Biochemist: The target is phosphinothricin acetyltransferase from Pseudomonadota: MNIRSSRLDDLERIQAIYAHHVLTGAASFEEVPPSLEELARRRDDVLARGMPYIVAEMGGRVIGYAYTGPYRLRTAYRYSVEDSIYLDPDCMGRGAGRALLSTVIDRCEEAGCRQMIAVIGDSANASSIGLHRSLGFEPAGLLKAVGFKFGRWVDSVLMQRPLGNGEASPPDGH

The starting binder is: MSEKEEEEELARWIDTIIPVLKHILKKASPEERERIMMNVDKVIEELGDYPEAREEFERRLEKVIEEAEKEESS

Co-folded model of the target and the binder:
């Protein structure tokens, strides 16, 4: 299994993977799978911010992807990032989620980020919660009934871990 | 952006999404299928401004559903 930076030609597989999650579950609060062109625009935005957008590849086939973005846009948040990870459902249990998450953690530490936040829909998503906990995330909160999908209200679980020195020192260039 | 370019984007989108739905519905329990089809109604609503793409999507989706139902009854 190989973890690498994404390429533009990965987006067809990324689209298919994300569409599966949009159509079947609450891991995404989107209801309509985005177009390839919209996903390309989203990837460009991530890369333009200097944030990672990476894939897990097995046998030349993309089986998962991950990226980070700002947790929130106001300037005081600039050292806090939110991770997003999606796996091909037919390729789960192969360590791709752990490898992807570990890699975005490393890349964001190198970029000078100080906190990583996971926003996990929904509270029944034990697989994602367990993955994040295994890499040092701790529960940070539960936002009850903030999404509405499949005719029901959906919770968001917040988890958080420090990056680099965390809060122990000011960021470089304070 | 020409109307032709929008039609091509939607055609590519359909070519990706229909196989994904086929895979999902093949594996889904009856309860999961009901939930998935509620979400599909929103997808169809999004295509409301594009009647030719909506018609093509619905046509291909109907075949996917028929195939999934035949496999259940075997």
């Amino acid at each position: 299994m190989n973890i690498r930076s994404s390429r533009l030609d990965d987006l067809e597989r990324i689209q298919a993977i994300y569409a599966h999650h949009v159509l079947t579950g609450a891991a995404s609060f989107e209801e309509v799978p985005p177009s390839l062109e919209e996903l390309a625009r989203r990837r460009d935005d991530v890369l333009a911010r200097g944030m990672p957008y990476i894939v897990a590849e097995m046998g030349g086939r993309v089986i998962g992807y991950a990226y980070t973005g700002p947790y929130r846009l106001r300037t005081a948040y600039r050292y806090s990032v939110e991770d997003s990870i999606y796996l091909d459902p037919d390729c789960m249990g192969r360590g791709a989620g752990r490898a992807l998450l570990s890699t975005v953690i490393d890349r964001c530490e190198e970029a000078g980020c100080r906190q990583m936040i996971a926003v996990i829909g929904d509270s029944a998503n034990a697989s994602s919660i367990g993955l994040h906990r295994s890499l040092g995330f701790e529960p940070a909160g539960l936002l009850k009934a903030v999404g509405f999908k499949f005719g029901r209200w959906v919770d968001s679980v917040l988890m958080q871990r420090p990056l680099g020195n965390g809060e122990a020192s000011p960021p470089d260039g304070h | 952006m020409s109307e032709k370019e929008e039609e091509e984007e939607l055609a590519r989108w359909i070519d990706t999404i229909i196989p994904v739905l086929k895979h999902i519905l093949k594996k889904a329990s009856p309860e999961e299928r009901e939930r998935i089809m509620m979400n599909v109604d929103k997808v169809i609503e999004e295509l409301g401004d594009y009647p030719e793409a909506r018609e093509e999507f619905e046509r291909r989706l109907e075949k996917v559903i028929e195939e999934a139902e035949k496999e259940e009854s075997s």

Structural biologist: Every structure and binding change here is computed by a model, not measured.

Biochemist: In the binder's first helix, T16 hydrogen-bonds to target Q15 and touches A16, while I24 rests against target H20, L23 and T24. Would T16M + I24M be expected to raise or lower binding?

Structural biologist: It is predicted to lower it sharply. The model no longer places the binder with confidence. Methionine lacks threonine's hydroxyl and isoleucine's compact branching, but either mutation could be responsible. The starting design remains our template.

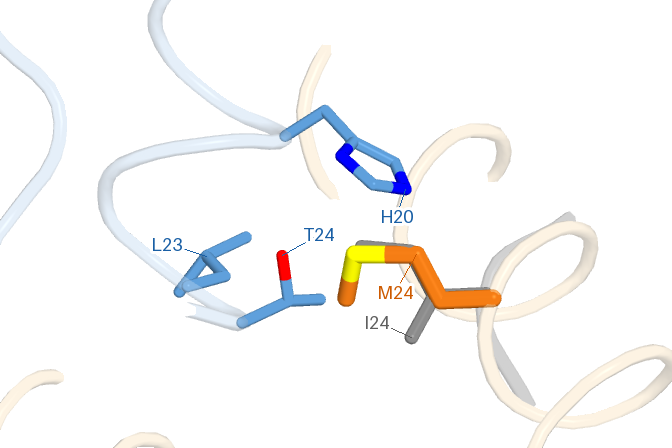
Binder mutation I24M beside target H20, L23 and T24, with the old side chain gray, the new one orange and target residues blue. Dashes in these pictures mark polar contacts in a single prediction; the description keeps to bonds found in a majority of the models.

Biochemist: Binder W13, in helix 1, hydrogen-bonds to the backbone of target P33 and leans on S35. E46, in helix 2, touches target V32. How does W13F + E46D look?

Structural biologist: Poor; predicted binding deteriorates. D46 still reaches target V32, and F13 packs against P33 without the hydrogen bond. Losing tryptophan's ring NH may be the cost, though the mutations aren't separated.

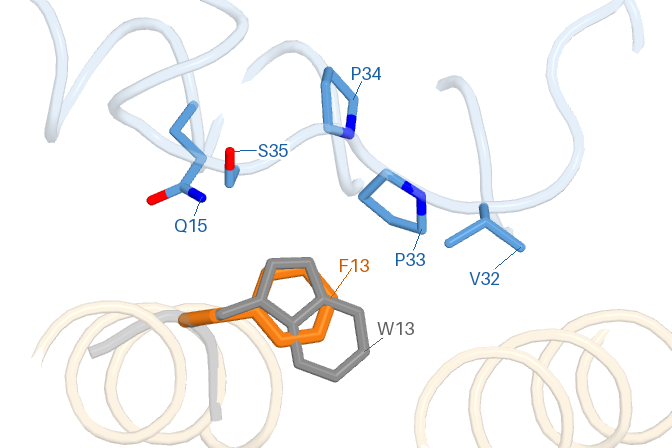
W13F near target V32, P33 and S35.

Biochemist: Then W13L alone, at that same contact with target P33 and S35: keep or toss?

Structural biologist: Toss; modelled binding is far worse. Leucine touches target P33 but loses the hydrogen bond and the S35 contact. Both replacements suggest that this loop suits a broad ring that can donate a hydrogen bond.

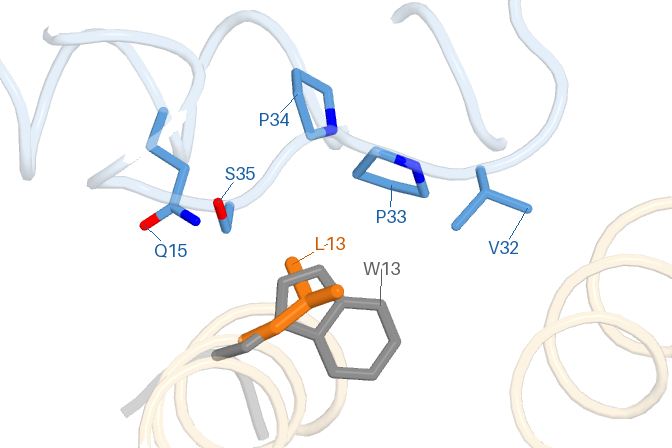
W13L near target V32, P33 and S35.

Biochemist: Binder N39, in helix 2, hydrogen-bonds to the backbone of target E31 and touches F150. Does N39S strengthen or weaken the modelled complex?

Structural biologist: It is predicted to strengthen it. Serine instead packs against target L23 and hydrogen-bonds to its backbone. The shorter polar side chain may let helix 2 settle against that target helix. This becomes the template.

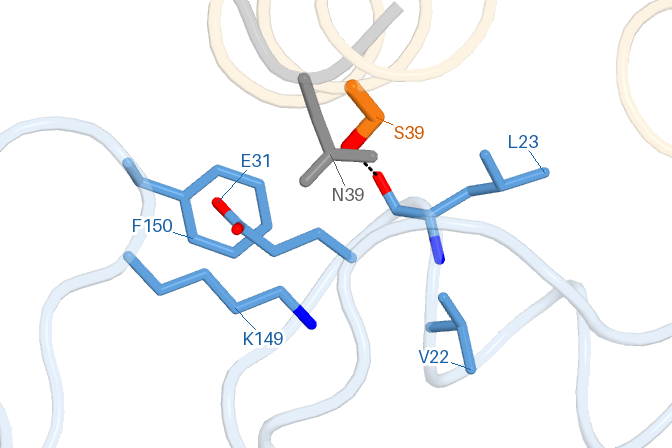
N39S among target V22, L23, E31 and F150.

Biochemist: Binder I65, in helix 3, has no lasting target contact. Would I65V be expected to raise or lower binding?

Structural biologist: Neither, most likely. Valine also stays clear of the target, and losing one carbon there seems tolerable. The template stands.

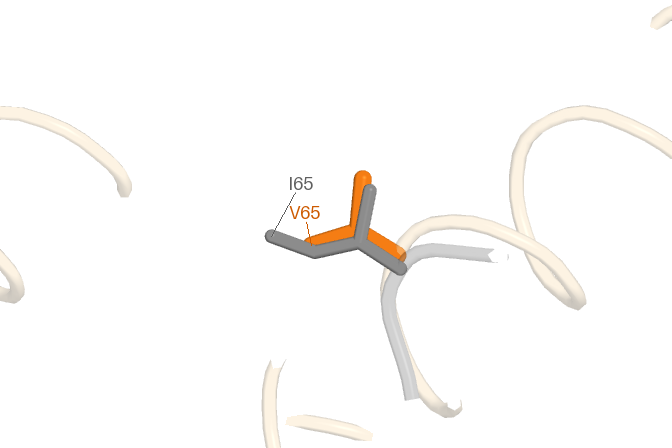
I65V, with no target residue close enough to draw.

Biochemist: Binder H23, in helix 1, hydrogen-bonds to target D90, and E46 touches target V32. How does H23K + E46A look?

Structural biologist: Unremarkable, with predicted binding about the same, so we leave it. Lysine forms a salt bridge with target D90 and alanine still touches V32, but binder V43 loses its V32 contact. Gains and losses may cancel.

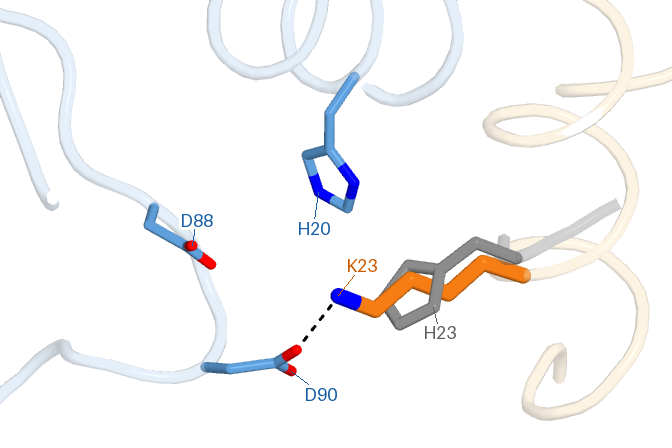
H23K near target H20, D88 and D90.

Biochemist: Back to binder I24, nestled against target H20, L23 and T24. I24H: keep or toss?

Structural biologist: Toss; computed binding falls steeply. Histidine gains a hydrogen bond to target H20 and still touches T24, but loses L23. A flat, polar ring probably fills this site less well than a branched hydrocarbon.

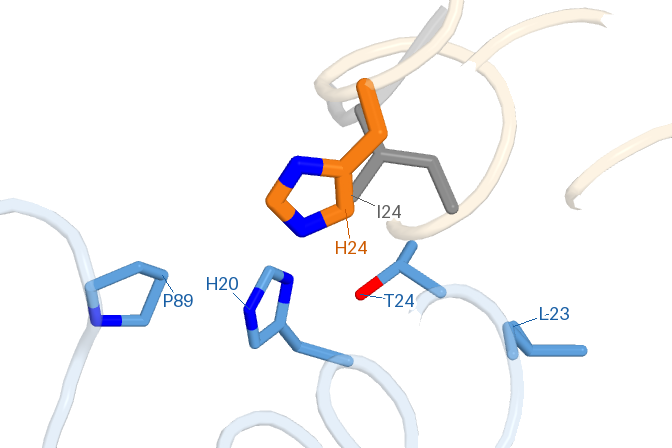
I24H beside target H20, L23, T24 and P89.

Biochemist: Binder L21, in helix 1, also packs against target L23. Does L21W strengthen or weaken the predicted complex?

Structural biologist: Weakens it, in the model. Tryptophan keeps that contact, so the cause isn't obvious. Its bulk may shift how the helix sits.

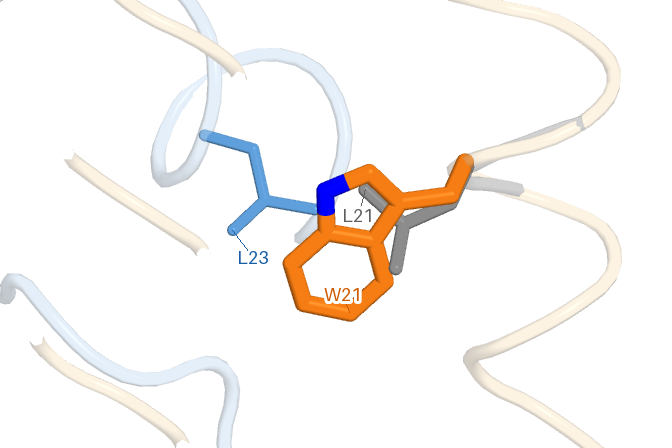
L21W beside target L23.

Biochemist: Binder E9, early in helix 1, hydrogen-bonds to target S35 and lies against the like-charged E37. Would E9M be expected to raise or lower binding?

Structural biologist: Neither; it would likely change little, and we keep E9. Methionine touches both target residues. Relief from repulsion may offset the lost hydrogen bond.

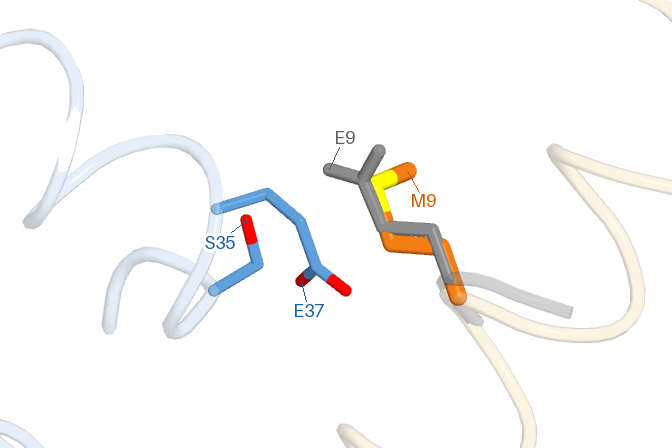
E9M beside target S35 and E37.

Biochemist: Binder K27, late in helix 1, forms a salt bridge with target D90. How does K27A look?

Structural biologist: Poor; predicted binding drops. Alanine makes no lasting target contact, and removing a positive charge near that aspartate is the likely cost.

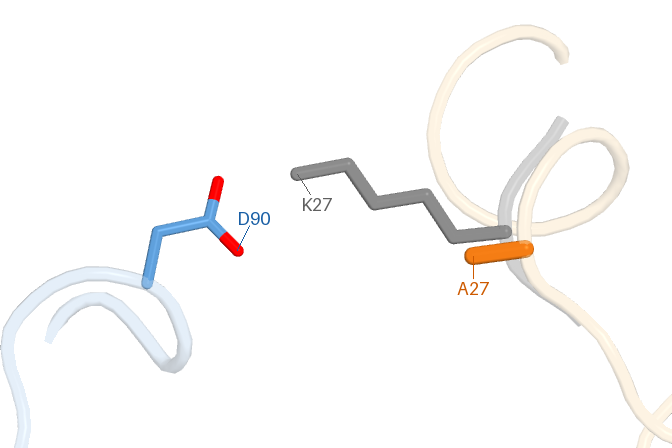
K27A near target D90.

Biochemist: Binder E6 and K22 are in helix 1, neither in steady contact with the target. E6K + K22R: keep or toss?

Structural biologist: Keep; modelled binding improves, and this is the new template. Neither new residue engages the target, so contacts don't explain it. Added positive charge or altered helix stability might matter, but neither mutation can be credited alone.

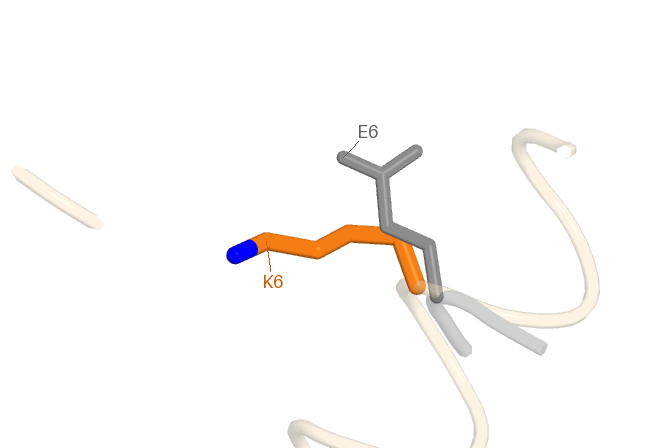
E6K, with no target residue close enough to draw.

Biochemist: Binder A53 and E72, in helix 3, also lack stable target contacts. Does A53L + E72K strengthen or weaken the modelled complex?

Structural biologist: It is expected to weaken it. Both stay off the interface, yet binder I17 loses target Q15 and binder V43 loses target V32, while other contacts form. The effect is presumably indirect. This pair adds positive charge too, so charge alone is no recipe.

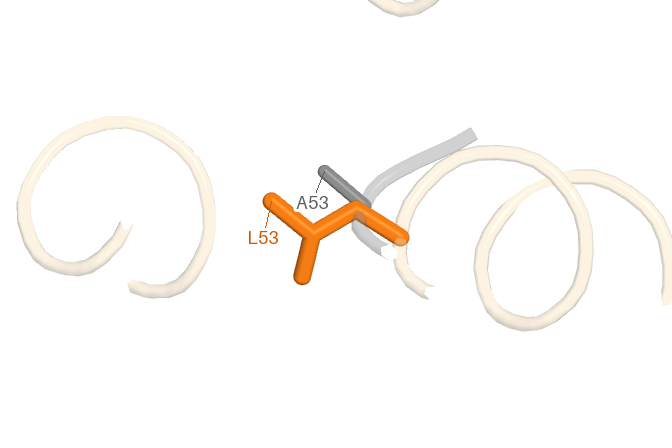
A53L, with no target residue close enough to draw.

Biochemist: On this template, binder H23 still hydrogen-bonds to target D90. Would H23K alone be expected to raise or lower binding?

Structural biologist: Lower it, according to the prediction. The salt bridge to target D90 forms again, while target Q15 trades packing with binder I17 for binder T16. A flexible lysine may position the helix less well than histidine. The earlier neutral result involved E46A and a different template.

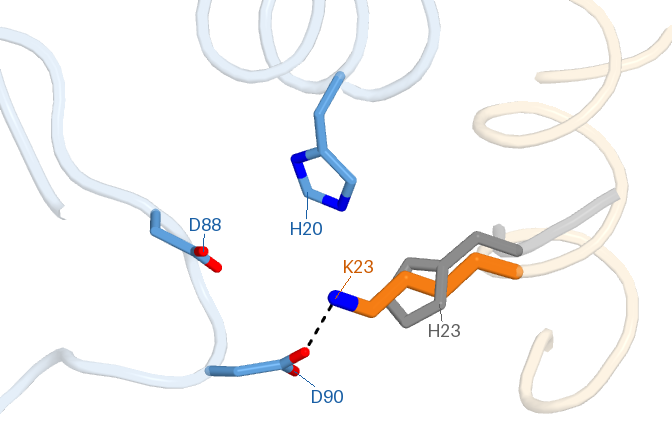
H23K near target H20, D88 and D90.

Biochemist: How does H23K + K63E look, pairing that change at target D90 with one at a helix 3 residue that lacks target contacts?

Structural biologist: Poor; predicted binding declines. K23 makes its salt bridge and E63 stays off the target, while binder R35 loses a hydrogen bond to the backbone of target T24. H23K alone already fares worse, so K63E needn't be at fault.

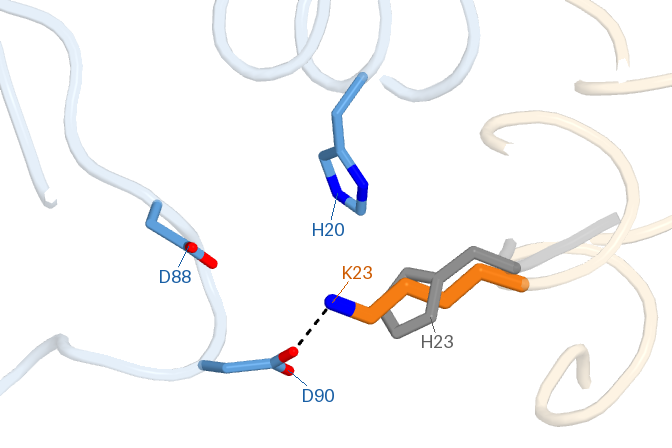
H23K shown with target H20, D88 and D90.

Biochemist: Binder E46 touches target V32, while S74, at the binder's tail, has no steady partner. E46A + S74Q: keep or toss?

Structural biologist: Either; computed binding hardly moves, so the template stays. Alanine retains the contact with target V32, and Q74 makes none. Binder position 46 seems not to need its charge.

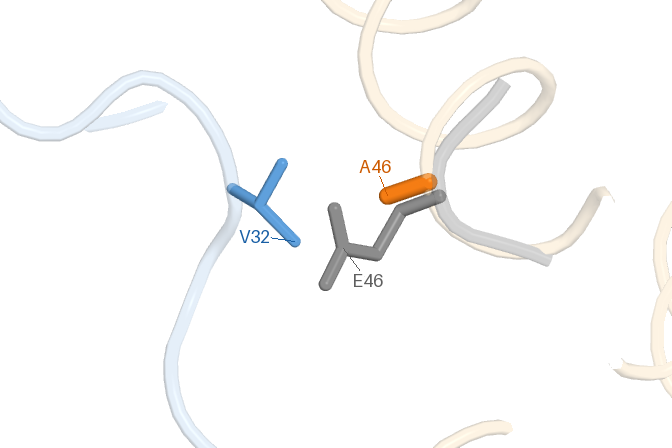
E46A beside target V32.

Biochemist: Does S74Q alone, on that free tail, strengthen or weaken the computed complex?

Structural biologist: Neither, by prediction, and we leave it out. Glutamine finds no target partner, as seems reasonable for one polar residue replacing another outside the interface.

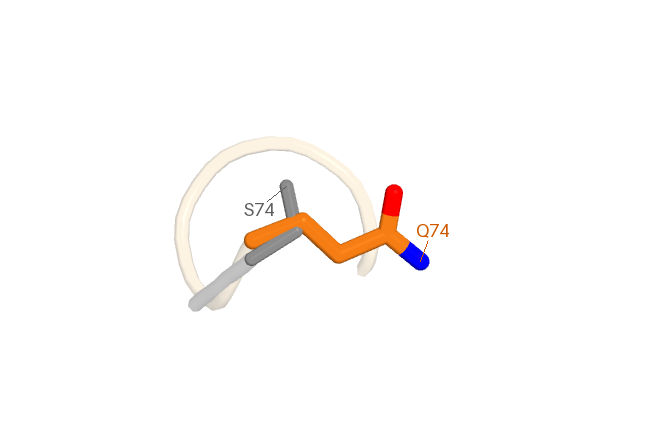
S74Q, with no target residue close enough to draw.

Biochemist: Which design comes out best overall?

Structural biologist: The one carrying E6K + K22R + N39S. It has a confidently modelled interface and is predicted to bind far better than the start: MSEKEKEEELARWIDTIIPVLRHILKKASPEERERIMMSVDKVIEELGDYPEAREEFERRLEKVIEEAEKEESS

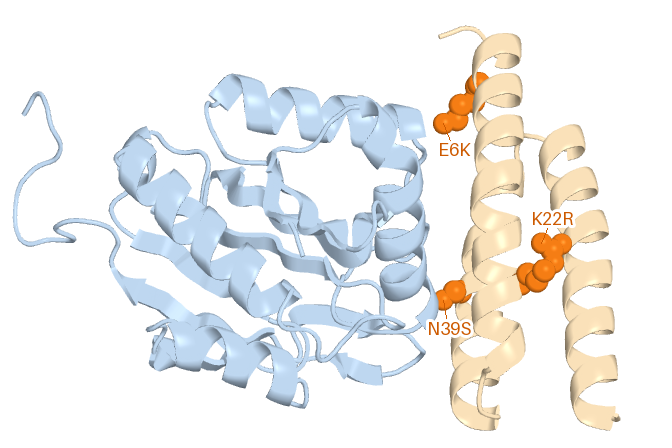
The whole final complex, with the target pale blue, the binder pale orange and side chains that differ from the start as orange spheres.

Biochemist: What does this target want from a binder?

Structural biologist: The predictions favor an interface carried by helices 1 and 2. In helix 1, they favor tryptophan at 13 to hydrogen-bond with the backbone of target P33, and modest hydrophobic side chains, L21 and I24, against target L23. Near target D90 they favor histidine at 23 and lysine at 27, although that lysine's salt bridge isn't steady in the final model. Binder T16 hydrogen-bonds to target Q15 and binder R12 pairs with target E37, but neither is varied alone.

In helix 2, they favor a small polar serine at 39 reaching the backbone of target L23. Around it, binder R35 and M38 cover target F150, and binder V43 meets target V32. K6 and R22 are favored as a pair, for unclear reasons, while binder positions 9, 46, 65 and 74 show some tolerance.

They argue against shrinking W13, enlarging L21, putting a polar ring at 24, stripping K27, or placing methionine at both 16 and 24. They also caution against trading a good fit for a new hydrogen bond or salt bridge.